# A minibinder against the chemotaxis protein CheW

The starting design was an 89-residue minibinder that laid four strands and neighbouring loops against the purine-binding chemotaxis protein CheW from Desulfacinum. Every structure and binding outcome described here was predicted by computation, not measured.

Target sequence: MEHAKLAILRERAKALAGTKKGAAKEGDDFLVFSVAGERFGLRAGFVREVVRVEGMTRLPGVPSHVLGVVNVRGEIIPVADLMGLLGTGATPPESVDRVLILAGGDVVLGLAVDEVEGMHRIDGRKLQPAPSSLGESTPPAVVGLTPDRILVVDARELLSGSSPAAS

Starting binder sequence: MIRYRRYSPEERARLRRALERKGREDLELVPLFNPDAPPPSLRDMELVAAFQFRYRRDGEERYAYILIFRSPDGTHWAAAFEVPEPLDQ

Co-folded model of the target and the binder:
Amino acid sequence: MEHAKLAILRERAKALAGTKKGAAKEGDDFLVFSVAGERFGLRAGFVREVVRVEGMTRLPGVPSHVLGVVNVRGEIIPVADLMGLLGTGATPPESVDRVLILAGGDVVLGLAVDEVEGMHRIDGRKLQPAPSSLGESTPPAVVGLTPDRILVVDARELLSGSSPAAS
Amino acid sequence: MIRYRRYSPEERARLRRALERKGREDLELVPLFNPDAPPPSLRDMELVAAFQFRYRRDGEERYAYILIFRSPDGTHWAAAFEVPEPLDQ
């Protein structure tokens, strides 16, 4: 059931991308969302689902940007603040209502998000350099900024420390 | 920047053995999603997921772990802590 739903969502994403026939088809599909007043985008293929959180368990003893764990249909997934993962120095959120579940290979990670805008076509060739407001050096996961100020993040980089061991 | 790692089943098995030998002597266990019960003995639980976050603080590497255990009665428990070196080194 879950795999069939995910397959359906992927097919619907492909169909949606094609509904603008004859118009500009440049770029790839990204999910756009907001965190702490900033707009972010990451490739739709890494998005497993967006869930509302009713029961996140906070865990003392880890950095504040590692927010806790959630139970998604029996799967226990850690939830992190994207701004902390990027190393921006931003204050972590006090509450989490929505979690964006990322998946790449066997690796799953939740990101706390404020709002989800939905799917956007973003052309990687039109990205501007990331702004210096992210700090002295651009985090490796940051790809660039769209003209309408979506900060594009490479989800593979967010998941990169999680390669399958020896397999 | 924080680097995230999810342990594979084989990596978890090695991590479990390291916990038993090197001893985090007092893992504080937090019940997940349910009851006010005293935590089971760590020996009686299965390590079913392990997550690591690697970062730098004041120029030093730090490692935060979230370990997910399942007791024989099916309840889940978490340990979360920070160490200066990886547990599976």

The binder's N-terminal segment lay along CheW L85, V107 and L109. Its loop residues L32 and F33 met CheW V69 and I76, while its remaining strands covered the target's L59–V66 loop and P78. Each trial mutated the reference, the best design up to that point.

## The central strands and the adjoining loop

In trial 1, F53H was predicted to bind worse. On the binder's second strand, phenylalanine had packed against CheW V66; histidine instead hydrogen-bonded to the target's H65. The pose shifted, and binder I2 and Y4 lost hydrogen bonds to the target backbone. A polar ring probably suited this nonpolar patch less well.

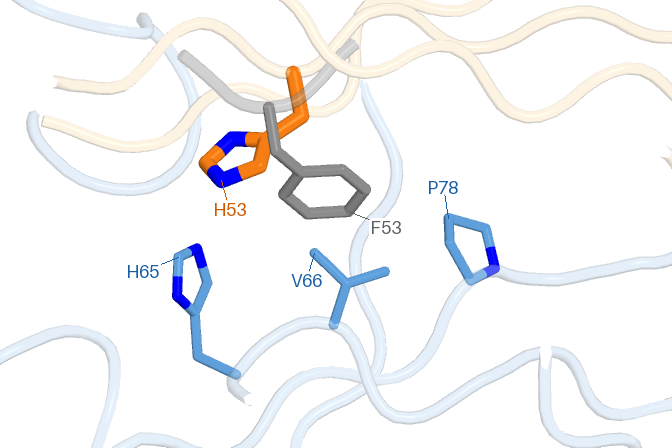
F53H near CheW H65, V66 and P78, with the old side chain gray, the new one orange and target residues blue. Each close-up shows one of several predicted models, with close polar atoms joined by dashes; some don't hold up in repeat predictions, and the text doesn't count them.

Trial 2 combined F51W, F53L, A64V and F81H, and ranked far lower. Binder W51 still met CheW P78, but L53 only grazed V66, V64 kept P63 while losing V62, and H81 made no lasting contact. The same N-terminal hydrogen bonds disappeared, with no single mutation identifiable as the cause.

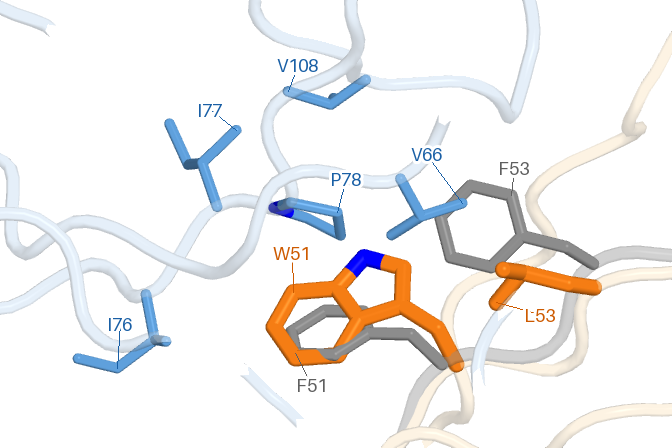
F53L and F51W near CheW V66, I76 and P78, with the old binder laid onto the new pose.

With F81I, in trial 3, predicted affinity fell. The fourth-strand phenylalanine had brushed CheW G61 and V62, and isoleucine brushed only G61. Binder F33 also lost the target's V70, but such small changes hardly explained the result.

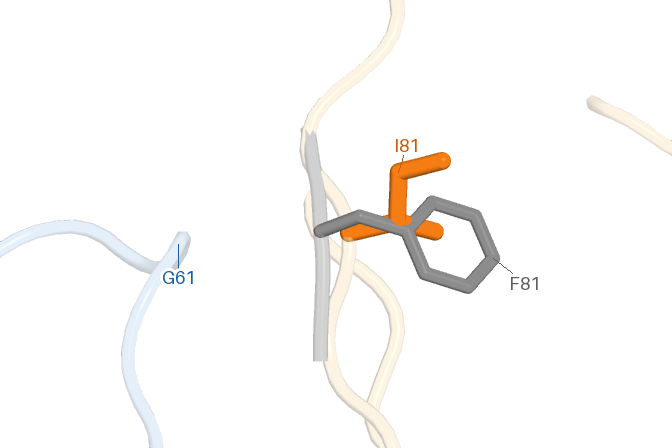
F81I beside CheW G61.

L32F, in trial 4, came out far behind in the prediction. Leucine had fitted against CheW T57, V69 and I76. Phenylalanine lost T57, and the neighbouring binder F33 came away from the target's V70, N71 and I76, suggesting that the larger ring disrupted the seating of the loop.

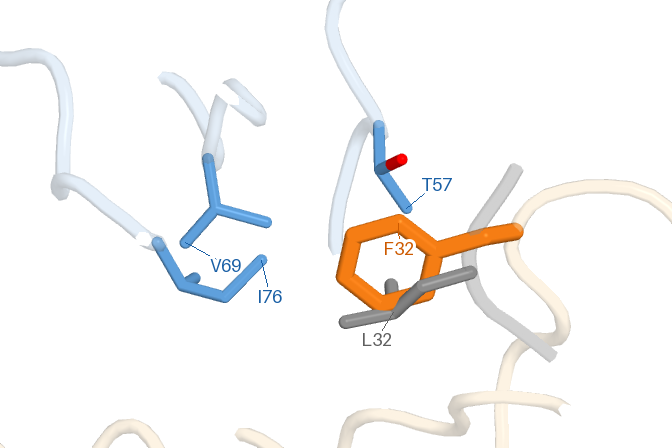
L32F with CheW T57, V69 and I76.

## The N-terminus and the periphery

In trial 5, I2T was expected to enhance affinity, and it became the reference. Isoleucine had packed on CheW G84 and L85. Threonine kept the L85 packing and backbone hydrogen bond, and added packing and a hydrogen bond with the target's H65. Its hydroxyl and methyl groups plausibly suited a site with both polar and nonpolar neighbours. Binder M1 also gained CheW A141 and L158.

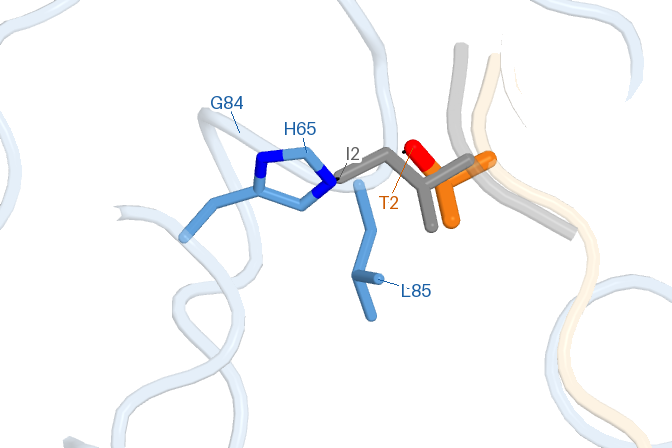
I2T with CheW H65, G84 and L85.

P72A, in trial 6, ranked about level with the reference and was not kept. Neither residue at this binder loop position touched the target consistently, although binder F33 regained a contact with CheW V70.

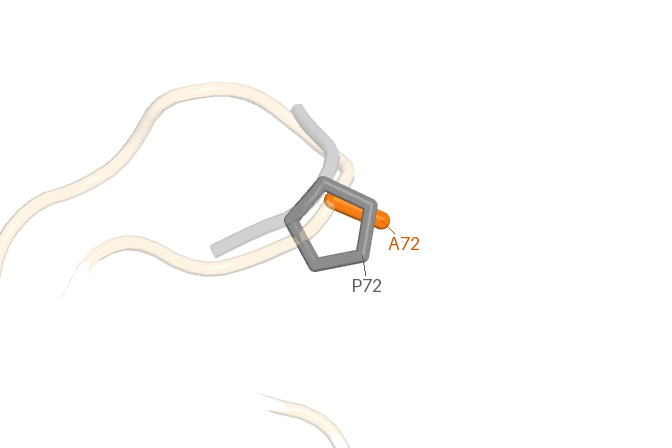
P72A, with no target residue close enough to be drawn.

Trial 7 introduced M1I, R3A, L32M and F33N, and was predicted to bind far worse. Binder I1 traded the patch around CheW P140 and L158 for L85, and A3 could not keep arginine's salt bridge to E157. In the binder's loop, M32 lost CheW I76 and polar N33 made no stable contact. The pose shifted, perhaps because two separate anchors changed at once.

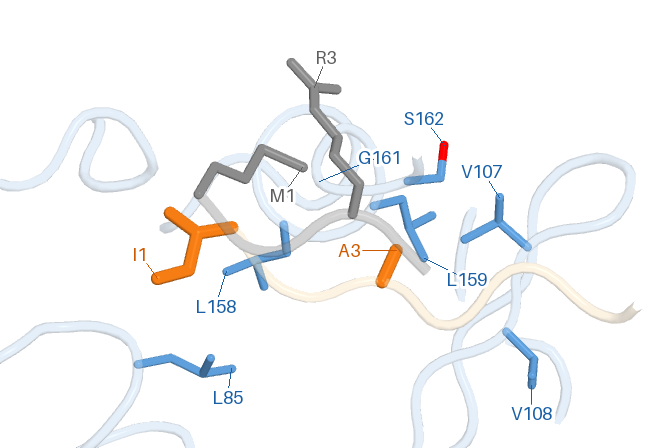
M1I and R3A near CheW L85, V107 and L159, with the old binder laid onto the new pose.

## The strands facing the target backbone

Trial 8, with R24L, F51Y, W77F and E82T, came out ahead in the prediction, and all four mutations were carried forward. Binder Y51 retained the packing on CheW P78 and added a hydrogen bond to the backbone of I76. Binder T82 kept the backbone pairing with CheW G61 and added a side-chain bond to that backbone. Binder positions 24 and 77 had no persistent target contact before or after. The new hydroxyls offered a plausible explanation, though neither was tested alone.

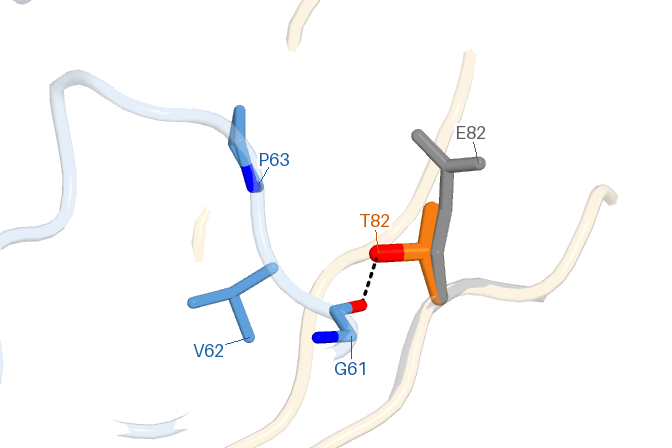
E82T with CheW G61, V62 and P63.

M1S, Y51P, I66A and A78S together ranked far lower in trial 9. No reliable pose emerged, so the new contacts were unknown. The original residues had packed on CheW L158, P78, V69 and L59, among others. Smaller side chains presumably thinned this packing, and proline, lacking a backbone NH, may have disturbed the second strand.

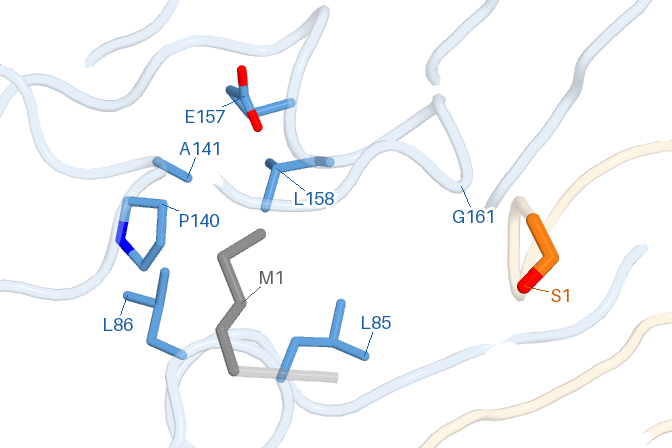
M1S near CheW L86, P140 and L158, with the variant laid onto the earlier design's pose.

In trial 10, R6Q, Y51F, R54E and Y65F were expected to reduce affinity greatly, and the binder could not be placed with confidence. In the reference, binder R6 and Y51 had hydrogen-bonded to the backbone of CheW D106 and I76, while R54 and Y65 only skimmed the target. Phenylalanine at 51 had been tolerated in the starting design, so that reversion alone seemed an unlikely cause.

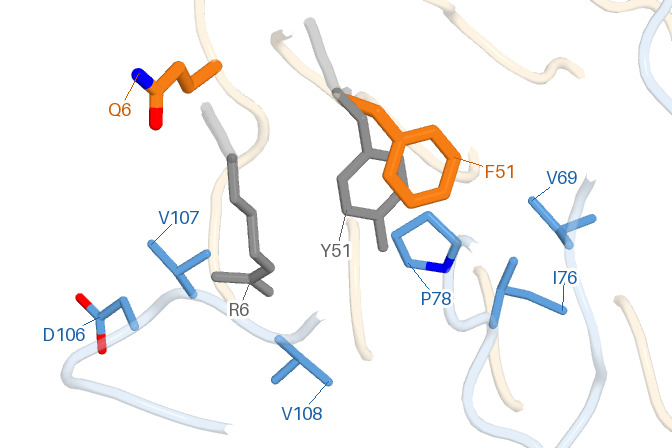
Y51F and R6Q near CheW I76, P78, D106 and V107.

Trial 11 carried Y55W, I68V, A78Q and A80V, and predicted affinity fell sharply, again without a dependable pose. Binder Y55 had rested on CheW P63, I68 on the target's I76, and both alanines on its L59. Larger residues may have crowded L59, but the mutations were not separated.

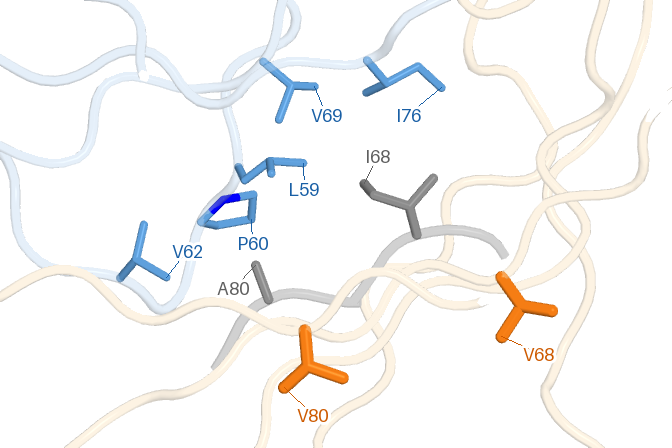
A80V and I68V near CheW L59, V69 and I76, with the variant laid onto the earlier design's pose.

## The first strand and the target's L59–V66 loop

T2A, Y4I, Q52E and T82D came out behind in the prediction in trial 12. Binder A2 kept CheW L85 but lost H65, and D82 kept only the backbone pairing with G61. Binder I4 still packed on CheW V107, L109 and L159, but lost P78 and tyrosine's hydrogen bond to the V108 backbone. Binder position 52 remained out of contact. Removing three hydroxyls may have contributed to the decline.

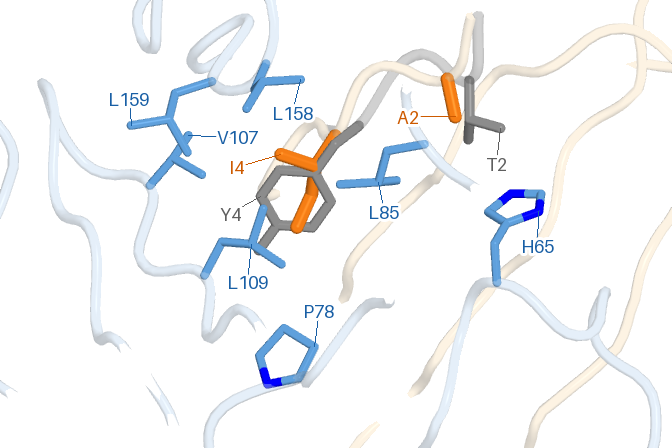
Y4I and T2A near CheW H65, P78, L85 and L109.

In trial 13, Y65E was predicted to bind far worse. This third-strand tyrosine had only brushed CheW V62, and glutamate made no regular contact. Yet binder T2 lost its backbone bond to CheW L85, and binder F53 its packing on that residue. The effect appeared indirect, possibly because the aromatic ring had supported the binder's own fold.

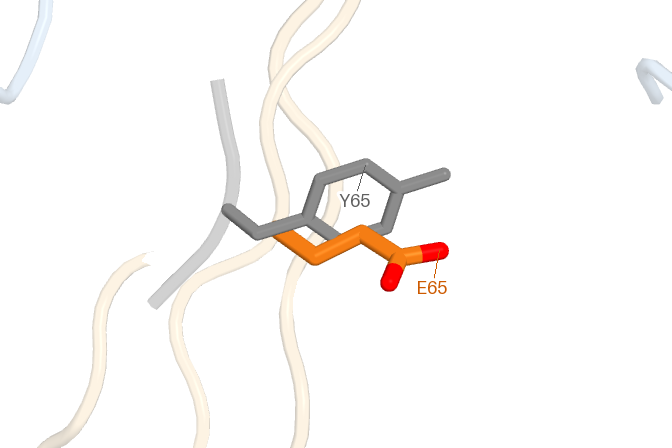
Y65E, with no target residue close enough to be drawn.

Trial 14, combining Y4I, P38D, Y51F and T82V, ranked far lower. Binder I4 retained only CheW L109, F51 kept P78 but lost the bond to I76, and V82 lost contact with G61. Binder position 38 stayed clear of the target, while R6 let go of CheW D106 and V107. Nonpolar replacements apparently could not stand in for these backbone-binding residues as a group.

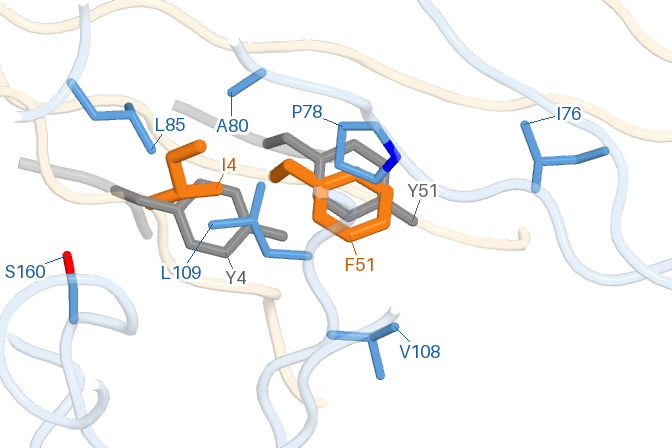
Y4I and Y51F near CheW I76, P78, V108 and L109.

A64K, in trial 15, was expected to reduce affinity. Alanine had sat against CheW V62 and P63. Lysine packed on P63 and V66 and hydrogen-bonded to the P60 backbone, but binder T82 lost both its bonds to CheW G61. The long side chain probably pushed the loop out of close contact.

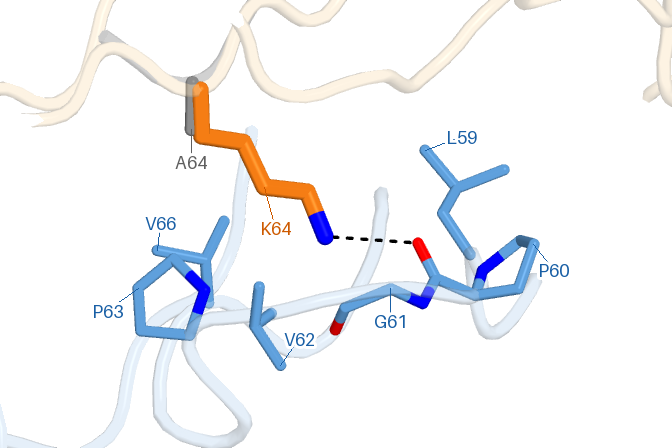
A64K with CheW P60, G61, V62, P63 and V66.

With M1H, Y4I, F33I and F81L, predicted affinity fell in trial 16. Binder H1 hydrogen-bonded to CheW E157 and kept P140, but gave up the rest of methionine's packing. Binder I4 again lacked the V108 bond, I33 scarcely reached CheW N71, and L81 remained marginal at G61. The new polar contact seemingly did not offset the lost packing.

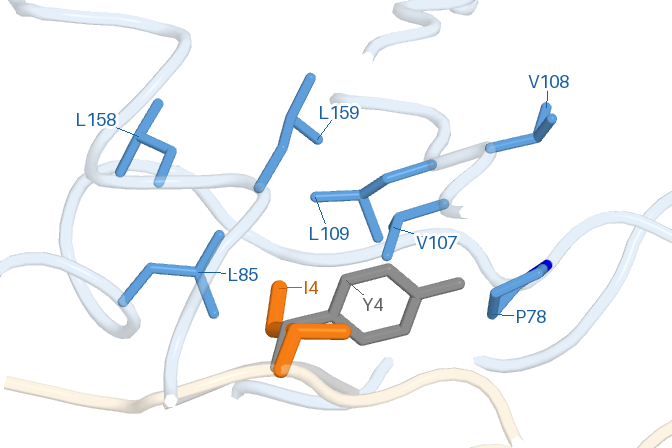
Y4I near CheW P78, L85, V108 and L109.

Trial 17 brought together Y4V, R6K, F33I and Y55L, and was predicted to bind worse. Binder V4 held only CheW V107 and L109, and K6 packed on D106 and V107 without arginine's hydrogen bond. Binder L55 preserved the P63 contact, but I33 again lost most of the ring's packing. The smaller side chains probably covered too little of the target.

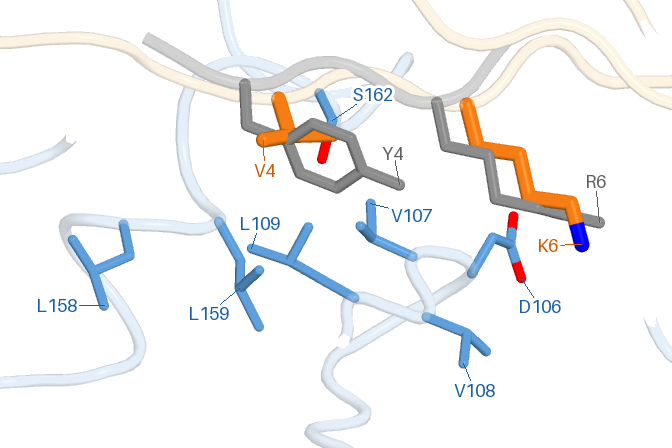
Y4V and R6K near CheW D106, V107, V108 and L109.

## What the target asks of a binder

The best design came from trial 8 and carried I2T, R24L, F51Y, W77F and E82T. It ranked far higher than the starting design, with a confidently predicted interface.

Final binder sequence: MTRYRRYSPEERARLRRALERKGLEDLELVPLFNPDAPPPSLRDMELVAAYQFRYRRDGEERYAYILIFRSPDGTHFAAAFTVPEPLDQ

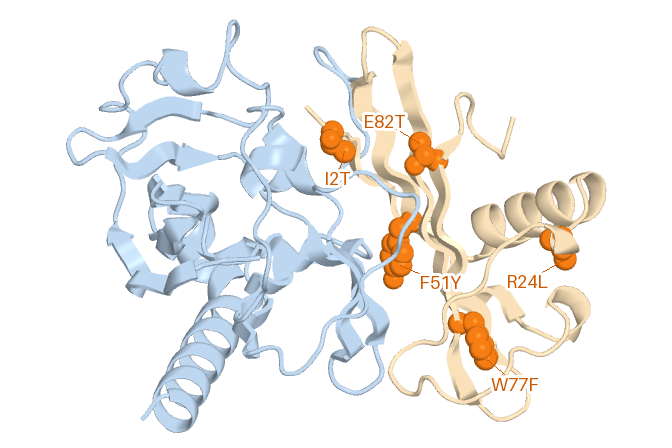
The final complex, with CheW pale blue, the binder pale orange and side chains that differ from the start as orange spheres.

The predictions favored nonpolar packing supported by well-placed hydroxyls. On the binder, that meant leucine at 32 and phenylalanine at 33 against CheW V69 and I76, and phenylalanine at 53 against V66. Threonine at 2 reached CheW H65, while Y4, Y51 and T82 hydrogen-bonded to the target backbone at V108, I76 and G61. Binder M1, R3 and R6 completed the N-terminal contacts, and alanines at 64, 78 and 80 lay close against the target's L59–V66 loop. Apart from positions 2, 32, 53 and 64, these preferences rested on contacts and combined mutations.

The predictions disfavored a bulky ring at binder position 32, histidine at 53, lysine at 64, and combinations that shortened Y4 or F33. They also argued for keeping aromatic residues at 65 and 81, although both made little direct contact with CheW.